Review of minibinder variants against methylated-DNA--[protein]-cysteine S-methyltransferase

The target is methylated-DNA--[protein]-cysteine S-methyltransferase from Actinomycetes.

Target sequence: MHAEYGFVSTPDGQFCVVTDSMTHKILASGWTENVSELVGLIHRDLRPLSMREAEVSLSIQNVISAYYDGRFARILTVPLLQQATDFRMSVWSALRRIPSGSPVSYATLARMSGHEGAVRAAASACANNPVALFVPCHRVIRSDGSYGGFRYGLAVKRSLLTREVAHNK

Starting binder sequence: MSKELTEEDLEHLYEAADIHEETAEELDEEFYEWYFKEQGKAMKKGMTAKEQLELLKRSIKRYRKRQAEKEKEEKQ

Co-folded model of the target and the binder:
Amino acid sequence: MHAEYGFVSTPDGQFCVVTDSMTHKILASGWTENVSELVGLIHRDLRPLSMREAEVSLSIQNVISAYYDGRFARILTVPLLQQATDFRMSVWSALRRIPSGSPVSYATLARMSGHEGAVRAAASACANNPVALFVPCHRVIRSDGSYGGFRYGLAVKRSLLTREVAHNK
Amino acid sequence: MSKELTEEDLEHLYEAADIHEETAEELDEEFYEWYFKEQGKAMKKGMTAKEQLELLKRSIKRYRKRQAEKEKEEKQ
Repeated sequence: MHAEYGFVSTPDGQFCVVTDSMTHKILASGWTENVSELVGLIHRDLRPLSMREAEVSLSIQNVISAYYDGRFARILTVPLLQQATDFRMSVWSALRRIPSGSPVSYATLARMSGHEGAVRAAASACANNPVALFVPCHRVIRSDGSYGGFRYGLAVKRSLLTREVAHNK
Repeated sequence: MSKELTEEDLEHLYEAADIHEETAEELDEEFYEWYFKEQGKAMKKGMTAKEQLELLKRSIKRYRKRQAEKEKEEKQ
């Protein structure tokens, strides 16, 4: 498999997207200027043999722009290429079902994924999410309402959550 | 910056990925909260693929040591 990566400027800084060159499905994404931060998140069976920089497709750019303009559900329309354990796949699927503006706890996420009580493993699945934004792991917070951690920094997590609440419609 | 990742860079990044997968049920929210703060600081300073792998290894070693110390203290 060969991959391309590129950057999109957002209000939260540079957003990197890694795509399969053949299918144009997203392998990884996140708020980073360094694609190497994302490569380690890609499952071993999907690992690219090569990666080269290229412009992010207009369709993906438009989804990102739409997200920041308050059209949050558009992130669900982008084709992704993911592989993981059944457990991780179930957690990532559950993440995509969390509505914008309605963040949930890690315990709730574990329950939504069909694995009630697996709170630590659900947190690990969030931490190792290859496709930030499009699999909205920022929508999971601690039960006391604090943000917990975020791979791309708590400033980004706060910005995303604040934007989603502000555009509550 | 905009250079392609070398084969050696990819080997280091894939070793890190294997470690994340192998530790998926061991590491918890406390680990990731601390680890992401450290990774963020290192990325701002420019971090090579090898340095990323070493940071992950050191972070896990630190975490395991703390968990062992907590377990001993709880049994006192």

All structures and changes in binding described here are computed predictions, with none measured at the bench.

The first design mutates E29D and Y32W in the binder's second helix and is predicted to bind worse than the start. Originally, E29 rests against target Y106 and forms a salt bridge with R142, while binder Y32 lies on target S124 and A127 and hydrogen-bonds to N128. The variant has no reliable placement. Aspartate's shorter reach or tryptophan's bulk could be responsible, and the start remains the incumbent.

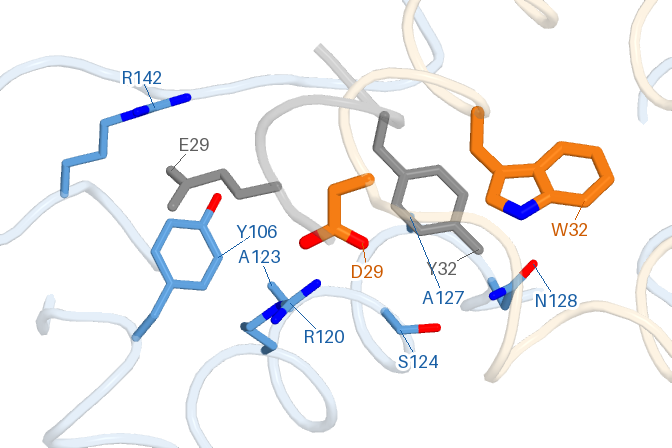
E29D and Y32W near target Y106, S124, A127, N128 and R142, with old side chains gray, new ones orange and target residues blue. Dashes in these pictures mark polar contacts in a single prediction; some don't hold up in repeat predictions, and the text doesn't count them.

E51Q, in the third helix, is predicted to be harmless. Neither side chain keeps a contact with the target, which probably explains why removing the charge matters little. The mutation is not carried forward.

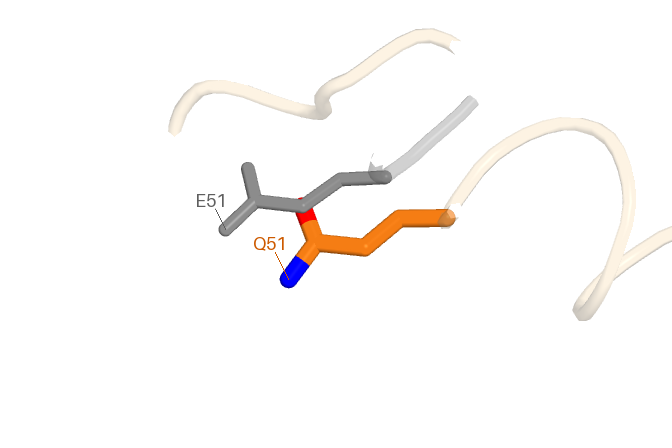
E51Q, with no target residue near enough to draw.

Next door, Q52R gives a better predicted binder. The glutamine's hydrogen bond to target S36 gives way to a glancing arginine contact, so the local change does not explain the gain. Elsewhere, binder L10 meets target R47, and binder Y14 trades its contact with target V39 and hydrogen bond to R47 for contact with R44 and a bond to the I42 backbone. Binder L13 loosens from target S36. This design becomes the incumbent.

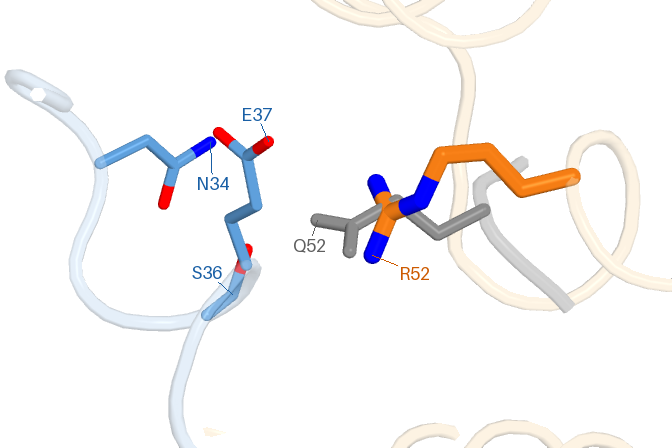
Q52R beside target N34, S36 and E37.

H20L with A24E, both in the first helix, is disfavored by the calculation. Leucine loses the histidine's contact with target N128. Binder A24 shares a backbone hydrogen bond with target A121, whereas the glutamate forms a salt bridge with target R88 and a hydrogen bond to S124. The binder also shifts, undoing its contact from L10 to target R47. The new polar bonds apparently fail to repay these losses.

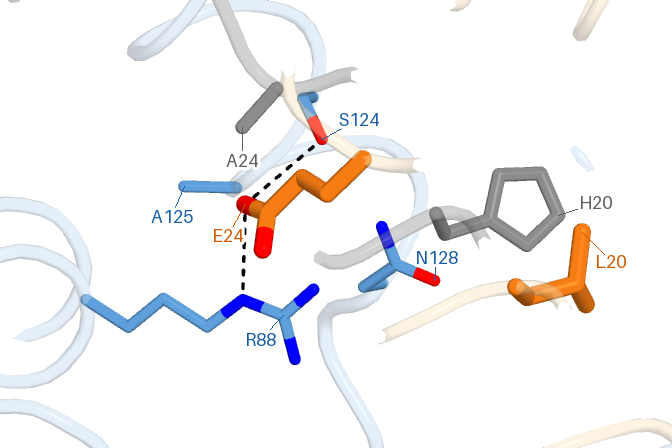
H20L and A24E with target R88, S124, A125 and N128.

E29R alone is far inferior by the score. The incumbent's glutamate sits against target Y106 and R142, and with arginine there the binder finds no dependable pose. Placing a positive charge beside target R142 is the likely problem, though the longer side chain may also fit badly.

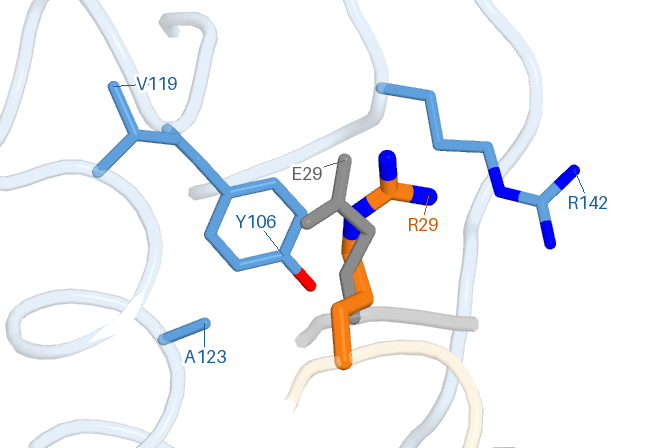
E29R among target Y106, V119, A123 and R142.

Combining D28L and F36A is predicted to be very harmful. Binder D28, in the loop between the first two helices, forms a salt bridge with target R120, and binder F36 nestles against target A127, F150 and R151. The variant's pose is uncertain. It removes both a charge partner and a broad nonpolar surface, and either loss could account for the drop.

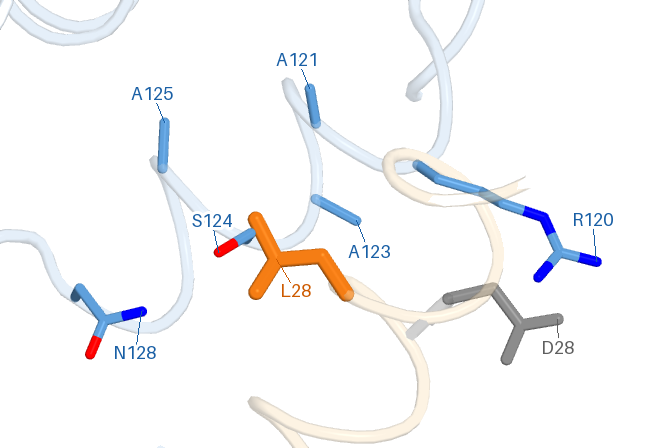
D28L laid onto the incumbent's pose, near target R120, A121 and S124.

The design with D28Q and E29V is a much poorer predicted binder. In the incumbent, these acids face target R120 and R142 respectively, with the second also touching Y106. No trustworthy complex emerges once both are neutral, which suggests that this arginine-rich patch needs negative charge opposite it.

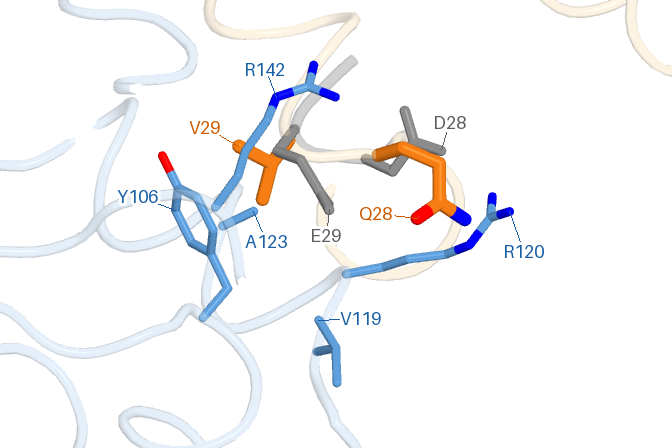
D28Q and E29V laid onto the incumbent's pose, with target Y106, R120 and R142.

Y14V together with E21W is predicted to bind far worse. Binder Y14 lies against target R44 and R47 and hydrogen-bonds to the I42 backbone, while binder E21 forms a salt bridge with target R88. Valine lacks the tyrosine's reach and hydroxyl, and tryptophan replaces a charge with bulk. The variant cannot be placed with confidence, and the two effects cannot be separated.

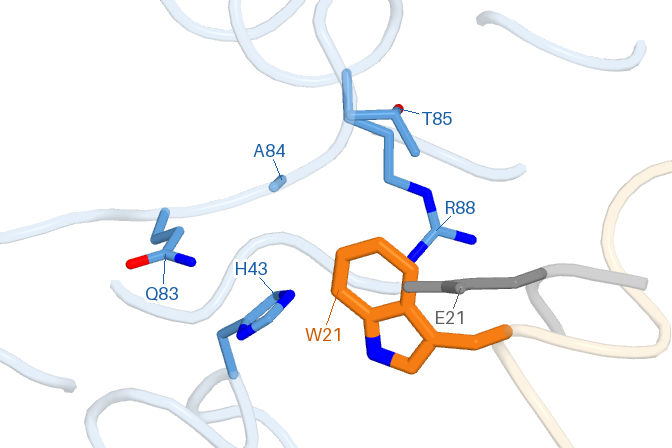
E21W near target H43, Q83, T85 and R88.

D18E with M47A is favored by the calculation. Binder position 18, in the first helix, keeps its salt bridge to target R44, and binder loop position 47 has no lasting target contact before or after. Binder R52 gains a hydrogen bond to target S36, while binder L10 and Y14 give up the contacts they acquired with Q52R. The longer acid may reach its partner more comfortably, but neither mutation is tested alone. Both enter the incumbent.

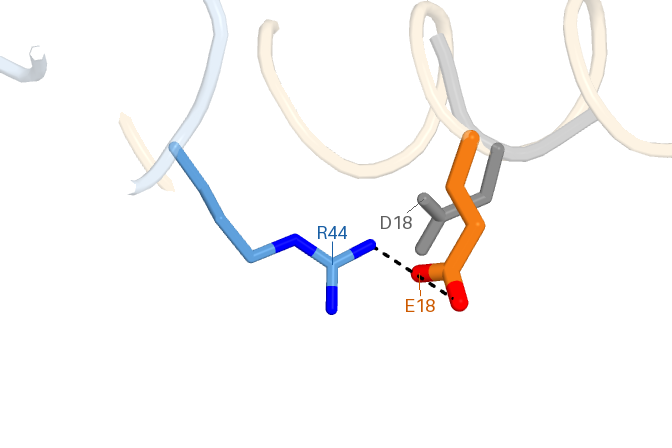
D18E opposite target R44.

E18W paired with M43Q is strongly disfavored. Tryptophan cannot keep the salt bridge to target R44, and glutamine puts a polar amide where binder M43 leans on target N34 and E37. Either could explain why the variant lacks a well-defined binding mode.

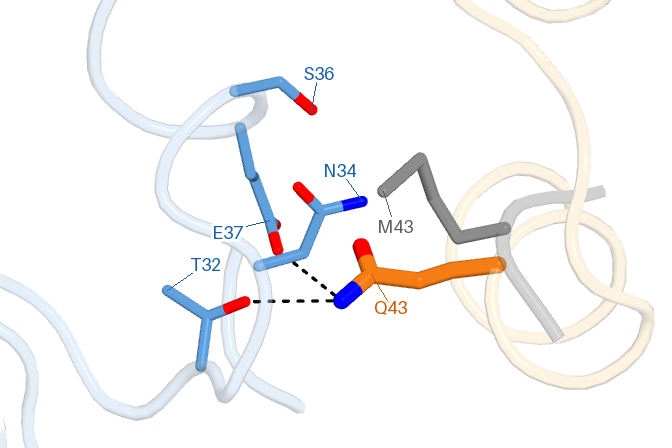
M43Q with target T32, N34, S36 and E37.

With L13P and Y14Q, the design is far inferior by the score. In the incumbent, L13 only grazes target S36 and G40, while binder Y14 rests on target V39 and R47. The new contacts are too uncertain to read. Proline probably disturbs the first helix, and glutamine removes the aromatic ring, as valine does in the earlier loss involving position 14.

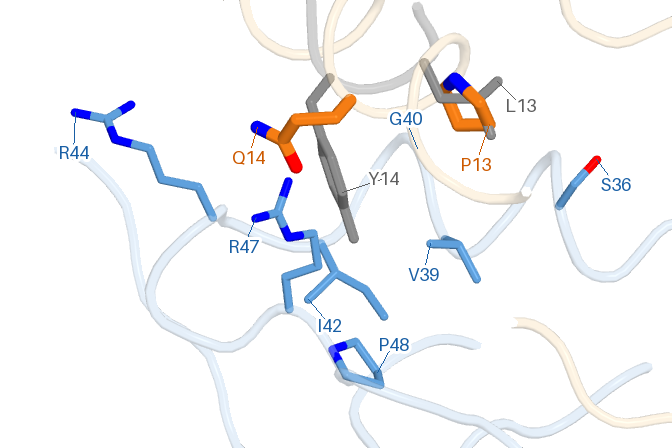
L13P and Y14Q near target S36, V39, G40 and R47.

E30T leaves predicted binding about the same and is not kept. Glutamate and threonine both merely brush target R142. Unlike its neighbor E29, this binder residue seems to sit at the margin of the interface, where charge counts for little.

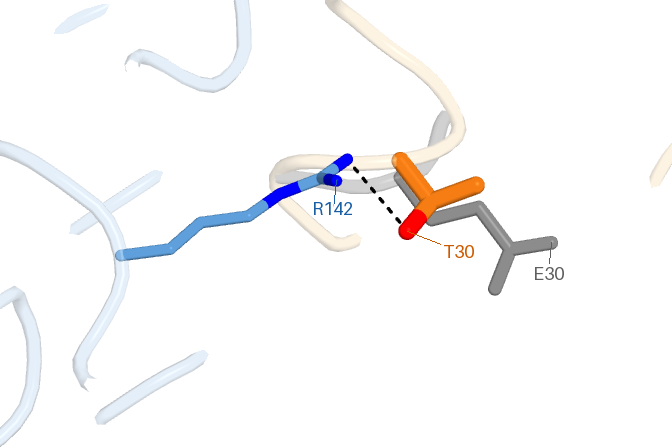
E30T beside target R142.

H20L combined with R52F makes a much poorer predicted binder. The histidine has a backbone hydrogen bond with target R88 and lies against N128, and leucine retains only a faint touch on the latter. Phenylalanine still meets target S36 but loses the arginine's hydrogen bond. Binder L5 also moves from target S36 and V39 to V35. Both designs containing H20L lose ground, which casts suspicion on that mutation without isolating it.

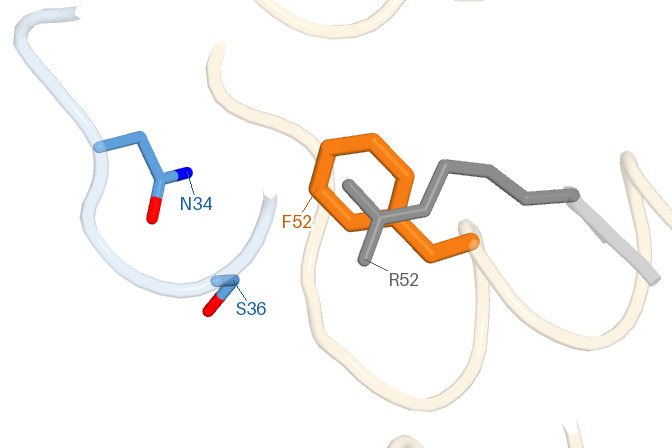
R52F next to target N34 and S36.

A16I with R52Q is predicted to bind better. Alanine makes no consistent contact, whereas isoleucine reaches target G40, and the restored glutamine keeps the hydrogen bond to target S36. Binder A17 gains a backbone-to-backbone hydrogen bond with target G40, and binder Y14 gains contact with target P48 and a bond to its backbone. Contacts from binder L5 to target V39 and binder E33 to target G149 disappear. A larger nonpolar side chain plausibly fills the space over the glycine, though the credit belongs to the pair. Both are carried forward.

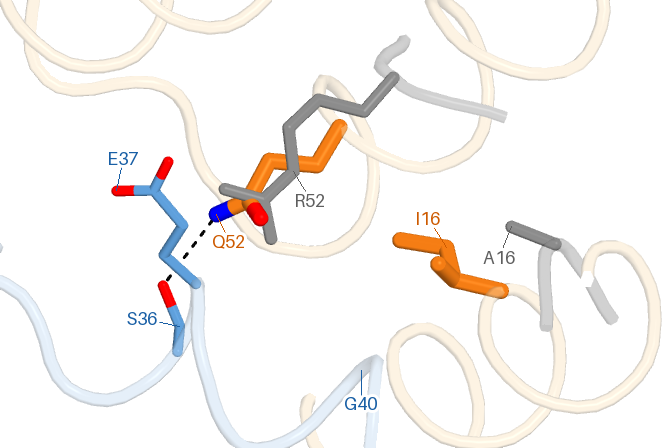
A16I and R52Q with target S36, E37 and G40.

L27E plus F36M is predicted to be very harmful. Binder L27 only skims target R120 and S124, while binder F36 sits against target A127, F150 and R151. The variant has no convincing docked position. Flexible methionine may be a poor substitute for the flat ring, or the new charge may unsettle the binder's loop. The incumbent stands.

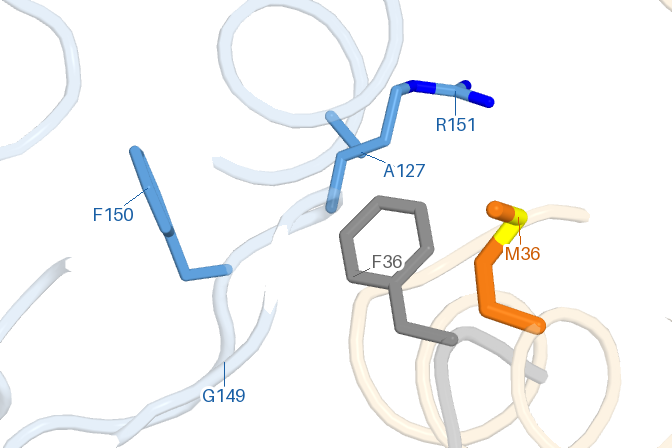
F36M among target A127, G149, F150 and R151.

The best design carries A16I, D18E and M47A, with position 52 back at glutamine. It is far superior to the start by the score, and its interface is predicted with confidence.

Final binder sequence: MSKELTEEDLEHLYEIAEIHEETAEELDEEFYEWYFKEQGKAMKKGATAKEQLELLKRSIKRYRKRQAEKEKEEKQ

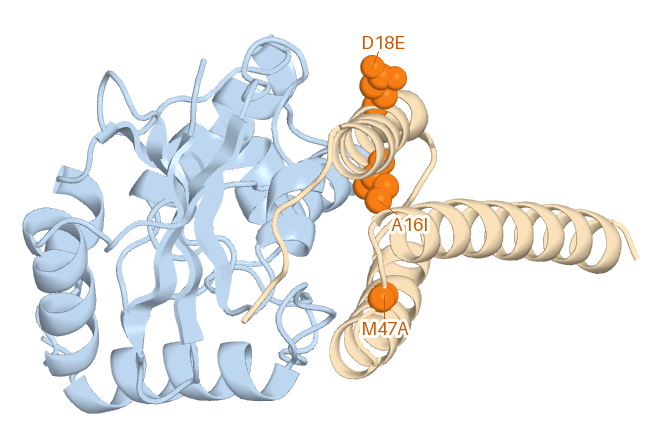
The whole final complex, with the target pale blue, the binder pale orange and side chains that differ from the start as orange spheres.

The predictions favor a binder that presents acids to this target's arginines: D28 to target R120, E29 and E33 to target R142, and E18 to target R44 and R47. Among these, the evidence is cleanest at position 29, where charge reversal alone is very costly. They also favor keeping the aromatics, with Y14 on target V39, R47 and P48, Y32 on target S124, A127 and N128, and F36 on target A127, F150 and R151, although each is changed only in a pair.

Around these anchors, the preferred binder has a nonpolar I16 over target G40, H20 by target N128, M43 against target N34 and E37, and a hydrogen-bonding side chain at position 52 near target S36. Binder positions 30 and 51 tolerate the neutral polar replacements tried. The calculations argue against neutralizing or reversing the interface acids, replacing the aromatic anchors, putting leucine at position 20, or introducing proline into the first helix.